# Shaping a nanobody against a peptidylprolyl isomerase

The target, a eukaryotic peptidylprolyl isomerase: MSAFVPVPGCATRFRVLNQAPPSAPVVERGDVVVVHAKGVVKETQKTFWSTKDPGQKPFEYTAGVGGVITGWDRGCLGARVGETRELDIPASEGYGAGGFPAWGIPPNGALVFEIEVLSVRGK

The starting nanobody: EVQLVESGGGLVQPGGSLTLSCAASGSTSNIIRMAWYRQAPGKKRELVAGITRGGSAYYMDSVKGRFTISRDNAKNSVYLQMNSLRAEDTAVYYCTAREPLPASPGLYAYWGQGTLVTVSS

Co-folded model of the target and the binder:
Amino acid sequence: MSAFVPVPGCATRFRVLNQAPPSAPVVERGDVVVVHAKGVVKETQKTFWSTKDPGQKPFEYTAGVGGVITGWDRGCLGARVGETRELDIPASEGYGAGGFPAWGIPPNGALVFEIEVLSVRGK
Amino acid sequence: EVQLVESGGGLVQPGGSLTLSCAASGSTSNIIRMAWYRQAPGKKRELVAGITRGGSAYYMDSVKGRFTISRDNAKNSVYLQMNSLRAEDTAVYYCTAREPLPASPGLYAYWGQGTLVTVSS
Repeated sequence: MSAFVPVPGCATRFRVLNQAPPSAPVVERGDVVVVHAKGVVKETQKTFWSTKDPGQKPFEYTAGVGGVITGWDRGCLGARVGETRELDIPASEGYGAGGFPAWGIPPNGALVFEIEVLSVRGK
Repeated sequence: EVQLVESGGGLVQPGGSLTLSCAASGSTSNIIRMAWYRQAPGKKRELVAGITRGGSAYYMDSVKGRFTISRDNAKNSVYLQMNSLRAEDTAVYYCTAREPLPASPGLYAYWGQGTLVTVSS
């Protein structure tokens, strides 16, 4: 496992849990990315969402365009297909002062996301 | 429901400056992020800069050091200060505001009508 490093321009930090081959495609802004993901409330360590739960499937999004919370969106740029990242996302780059009560995320809740990059369309 | 109104676009010479404004109204309490996008003729719309409700700002590489995004909570407004403008910055600039979807990590986006910035010598 790697040490935590900052996401450029963000308070979010990440580390690589599982490295991808150096030749694997890179997630860039505008790419359509398919991931497995698990989200955890940092303070309580409670999992609030996982694509590997029964009835769930891999999640698809467009990278770097604001389609997901800031820490995730910015934190996955530069990841390679096959890489798993752990993202340490402060509330300011997550759901903020309002939290996300439907998922048990409290006001000012910090998040840990584990993101496995499965594919990037057209790469 | 959220309405966004952009202003501040216009014609400016290379090296010049403009400040874009975006005023949000309506049901804004769930907005967690506001951002500026731009679209030049014949090109895809691209994210320029964004700012979270907590004040964390981020930028595309080509505008870092030249553009600054900021917010004014009292006016429900965000601003884009654009300095050292170049011809390639010519585009329609759109404001967005995003809120969480109920059962997804995805965010719903509200869009403004856009404001034209032309950088011409």

The site includes an aromatic cluster (target W49, F59, W72, Y95, F100 and W103), a loop offering backbone hydrogen bonds (target V65 to I69), and a polar patch (target T70, R74, S92 and E93).

All structures and outcomes here are model predictions, not experimental measurements. Numbering is sequential along each chain rather than by antibody convention. Swaps are always in the binder, and each variant is compared with the reference, the best design so far.

## 1. R33N

Q: In CDR1, R33 hydrogen-bonds to target T70 and the backbone of G66 and V68. What does R33N do?

A: The variant is predicted to bind much more weakly and is dropped. It has no reliable placement on the target; asparagine is probably too short to reach arginine's partners.

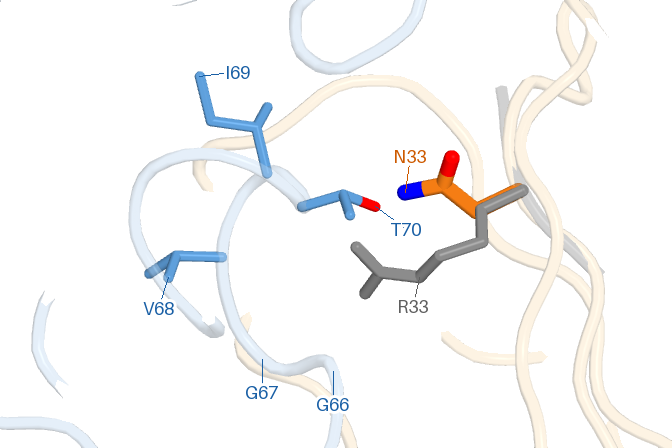
R33N overlaid on the reference pose near target G66, V68 and T70, with the old side chain gray, the new orange and target residues blue. The close-ups each come from a single predicted structure, whose polar contacts are dashed; the text follows the consensus of the predictions, so the two can differ.

## 2. T52L

Q: In CDR2, T52 rests against target T70 and S92, hydrogen-bonding to the S92 backbone. How does T52L fare?

A: Predicted binding is far weaker, so threonine stays. No convincing complex emerges, perhaps because leucine removes the hydroxyl and crowds a polar spot.

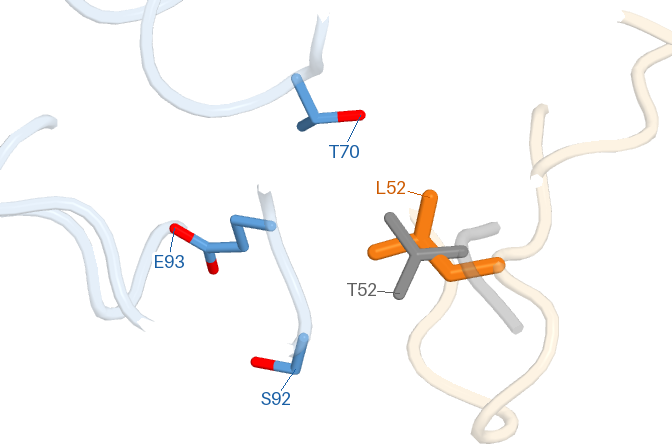
T52L beside target T70, S92 and E93.

## 3. A103D

Q: In CDR3, A103 only grazes target W103. What follows from A103D?

A: This variant is predicted to bind more tightly and becomes the reference. Aspartate brushes target W49 and W103, while binder Y37 loses its packing against target V65. These contacts do not explain the gain.

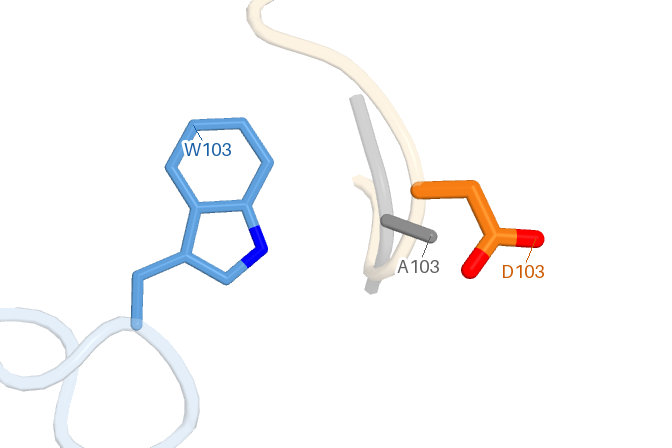
A103D beside target W103.

## 4. P100M

Q: CDR3's P100 lies against target Y95 and F100. What happens with P100M?

A: It is predicted to bind much more weakly, and proline remains. Methionine meets the same two rings, suggesting that proline's compact shape or backbone restraint is what matters.

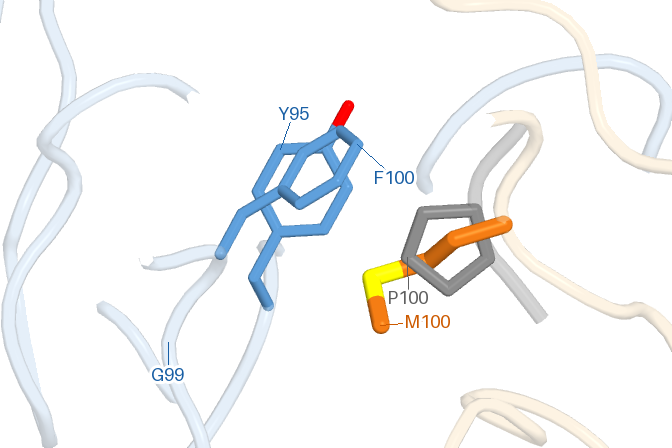
P100M near target Y95 and F100.

## 5. G54L+L107T

Q: CDR2's G54 skims target S92. CDR3's L107 nestles against target G67, V68 and I69, sharing a backbone hydrogen bond with G67. What about G54L+L107T?

A: The pair is predicted to bind far more weakly and is discarded. Its placement is uncertain. Losing leucine's nonpolar bulk or glycine's flexibility could each be responsible.

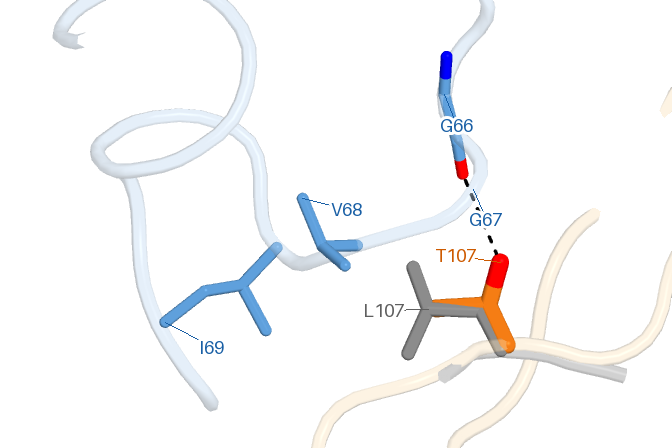
L107T beside target G67, V68 and I69.

## 6. P105I

Q: CDR3's P105 sits among target W49, F59, W72 and W103. How does P105I compare?

A: The variant is predicted to bind more weakly, so P105 stays. Isoleucine keeps those neighbours, and its backbone gains a hydrogen bond to target Y95. Proline may hold the loop in a better shape.

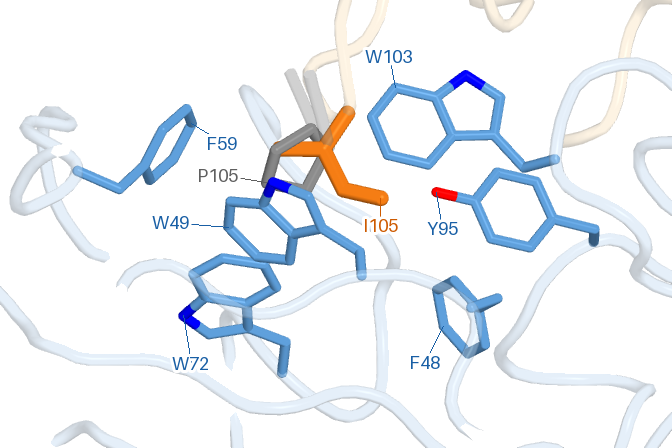
P105I among target W49, F59, W72, Y95 and W103.

## 7. P102E+G106S

Q: In CDR3, the backbone of P102 hydrogen-bonds to target W103, while G106 lightly touches target F59, G67 and V68. What does P102E+G106S bring?

A: Tighter binding is predicted, and both swaps join the reference. Glutamate keeps the backbone bond and adds packing against target F100 and A102; serine's contacts remain slight. The added packing may help, but neither swap is tested alone.

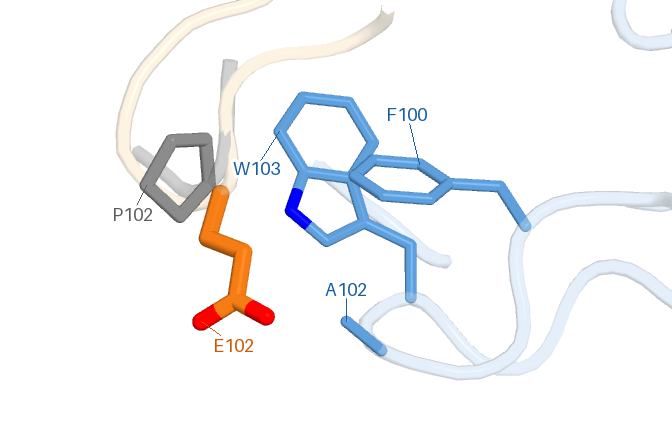
P102E near target F100, A102 and W103.

## 8. S106W

Q: Binder S106 makes only glancing contact with target F59, G67 and V68. Where does S106W lead?

A: It is predicted to bind more weakly, so serine is retained. Tryptophan presses against target F59, Y61 and G67, but accommodating its bulk may strain the loop.

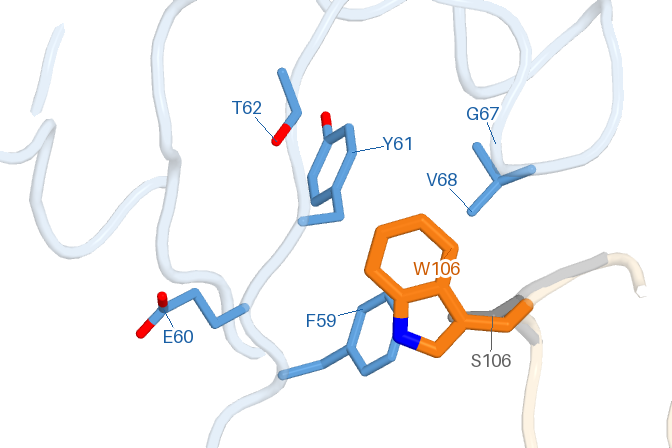
S106W beside target F59, Y61 and G67.

## 9. S104G

Q: CDR3's S104 just reaches target F59 and W103. What is the effect of S104G?

A: Predicted binding is essentially unchanged, and the reference stands. Glycine grazes target W49, Y95 and W103. Binder P105 gains packing with target V68 and a backbone bond with I69. Binder E102 shifts its packing from target A102 to W103 but loses its hydrogen bond, and binder Y58 loses packing with target T70. These changes plausibly cancel.

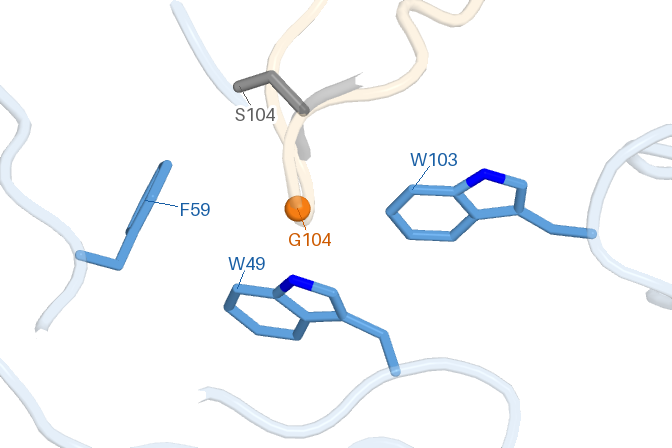
S104G near target W49, F59 and W103.

## 10. E102W+P105M

Q: Binder E102 contacts target F100, A102 and W103, while binder P105 occupies the aromatic cluster. How does E102W+P105M do?

A: Much weaker binding is predicted, and neither swap is kept. Tryptophan retains the backbone bond to target W103 but loses glutamate's packing. Methionine keeps proline's partners and adds target F48. Lost packing, a looser loop or both may be the cause.

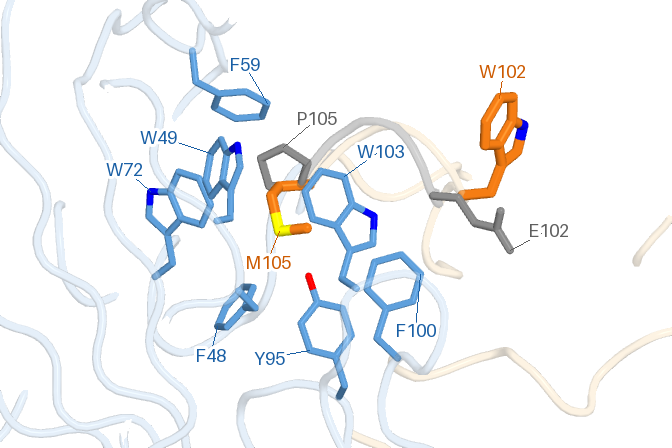
E102W+P105M with target F48, W49, F59, W72, F100 and W103.

## 11. S56Y

Q: CDR2's S56 touches and hydrogen-bonds to target E93. What comes of S56Y?

A: The variant is predicted to bind far more weakly and is set aside. Tyrosine instead lies against target G9, C10 and T70 and bonds to R74, while binder K64 no longer sits near that like-charged arginine. Apparently none of this offsets the added bulk or the lost E93 bond.

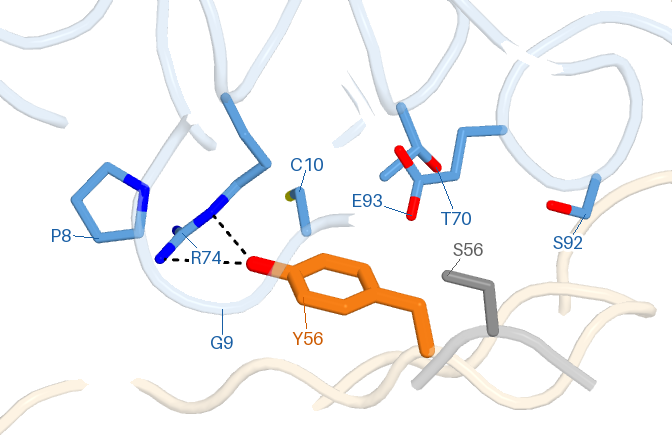
S56Y near target G9, C10, T70, R74 and E93.

## 12. Y58Q

Q: CDR2's Y58 leans on target T70 and R74. What does Y58Q change?

A: It is predicted to bind more tightly, making it the new reference. Glutamine keeps both partners and adds target C10, though binder R33 loses its contacts with target G66 and V68. A slimmer, flexible polar side chain may suit this patch better.

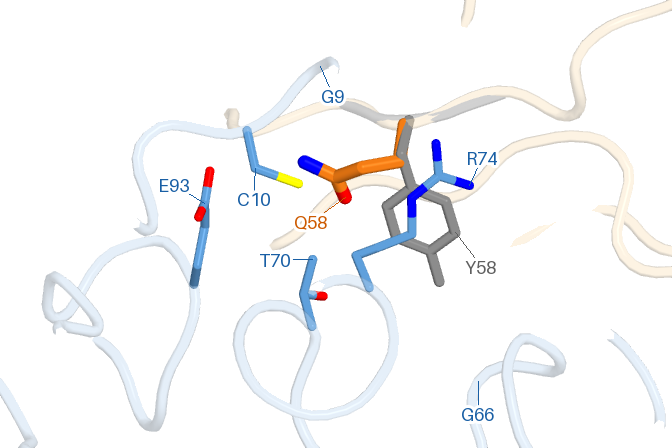
Y58Q beside target C10, T70 and R74.

## 13. L101G+D103S

Q: In CDR3, L101 brushes target F100 and W103, and binder D103 skims the same tryptophan. What results from L101G+D103S?

A: The pair is predicted to bind much more weakly, leaving the reference unchanged. No dependable pose is found. Such light contacts explain little; either residue might support the loop's shape.

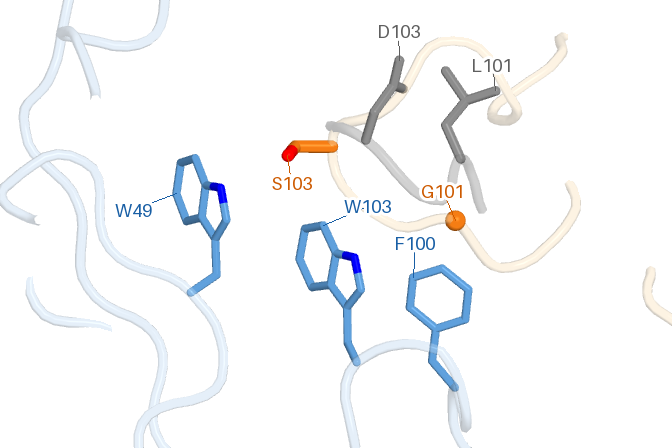
L101G+D103S overlaid on the reference pose near target W49, F100 and W103.

## 14. P105E

Q: Binder P105 faces the rings of target W49, F59, W72 and W103. What happens with P105E?

A: Predicted binding is far weaker, so proline stays. The binder cannot be placed with confidence, probably in part because burying a charge among aromatic rings is costly.

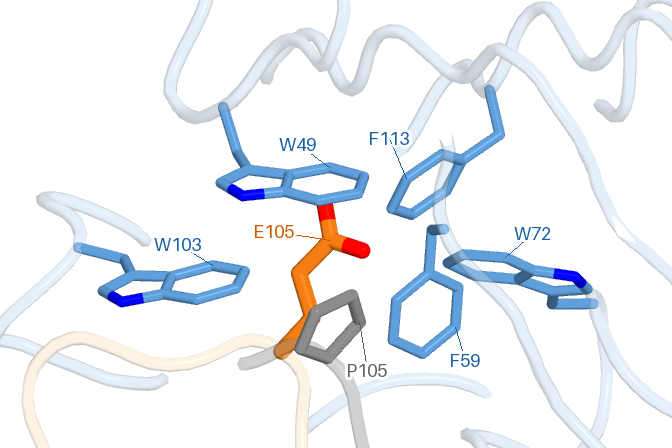
P105E overlaid on the reference pose among target W49, F59, W72 and W103.

## 15. R33S+A57G

Q: Binder R33 now hydrogen-bonds only to target T70, and CDR2's A57 grazes target G9. How does R33S+A57G compare?

A: It is predicted to bind more weakly and is not adopted. Serine makes no lasting target contact, while glycine still grazes G9. Losing arginine's reach would agree with R33N, although A57G may contribute.

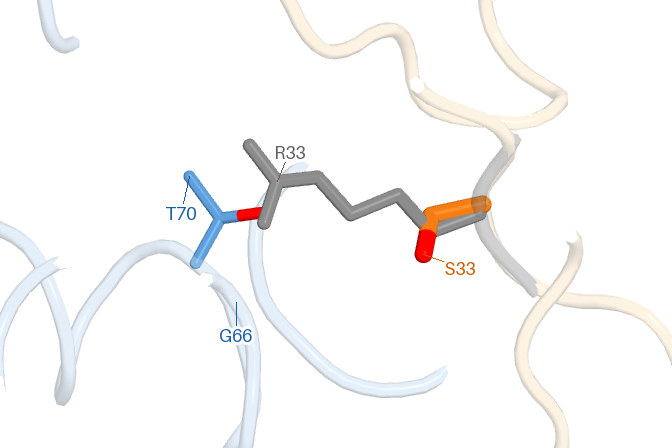
R33S near target G66 and T70.

## 16. Q58Y+L107F

Q: Binder Q58 meets target C10, T70 and R74, while binder L107 lines target G67, V68 and I69. What does Q58Y+L107F give?

A: This variant is predicted to bind much more weakly and is dropped. Its pose is unresolved. Restoring tyrosine undoes an earlier gain, and phenylalanine may crowd the target loop, but their shares cannot be separated.

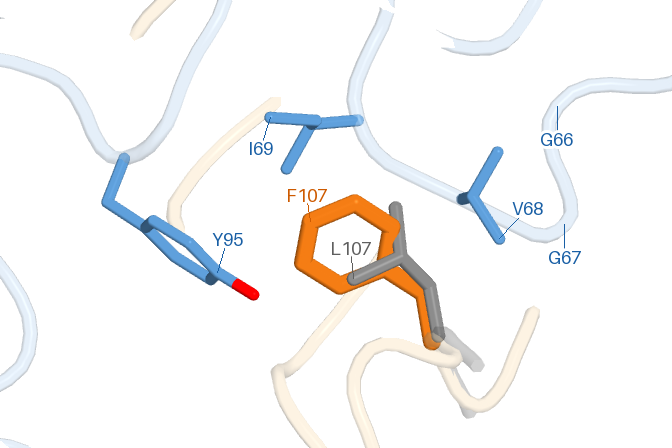
L107F beside target G67, V68 and I69.

## 17. S56Q

Q: Binder S56 still hydrogen-bonds to target E93. How does S56Q fare?

A: Weaker binding is predicted, so serine remains. Glutamine loses E93 and only brushes target S92, while binder T52 loses its bond to the S92 backbone. As with tyrosine, a longer side chain seems poorly placed to engage E93.

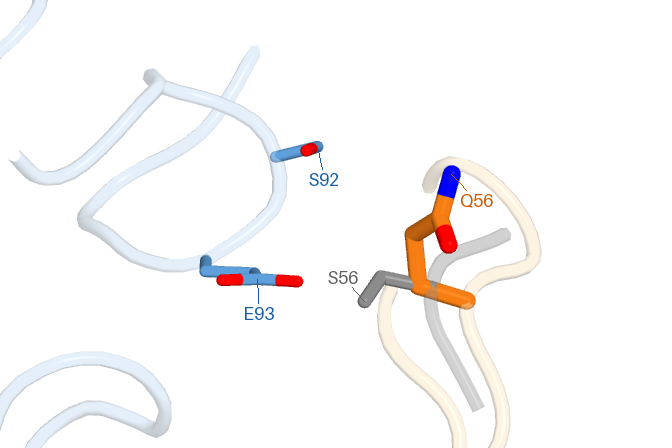
S56Q near target S92 and E93.

## What this target wants

The best design carries A103D+P102E+G106S+Y58Q and is predicted to bind much more tightly than the start, with a confidently modelled interface.

Its sequence: EVQLVESGGGLVQPGGSLTLSCAASGSTSNIIRMAWYRQAPGKKRELVAGITRGGSAQYMDSVKGRFTISRDNAKNSVYLQMNSLRAEDTAVYYCTAREPLEDSPSLYAYWGQGTLVTVSS

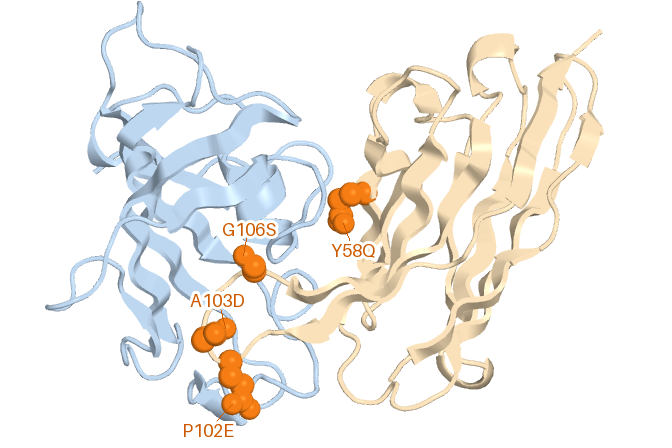
The final complex, with the target pale blue, the binder pale orange and side chains that differ from the start as orange spheres.

The predictions favor compact, nonpolar CDR3 residues against the target's aromatic cluster, particularly prolines at binder positions 100 and 105. Along the target loop, they retain binder L107, although its replacements come only in paired swaps. Binder Y37, L47 and R98 also engage that loop, and binder I32 meets target Y95, but these go untested.

At the target's polar patch, the predictions favor polar binder side chains of suitable length: long R33, small hydroxyl-bearing T52 and S56, and glutamine over tyrosine at 58. At the edge of CDR3's contact area, they favor D103 and the combination of E102 with S106.

They disfavor shortening binder R33, adding bulk at 52, 56 or 106 beyond a small hydroxyl-bearing residue, and replacing P100 or P105, especially with a charge at 105. Extra contacts alone do not ensure tighter predicted binding.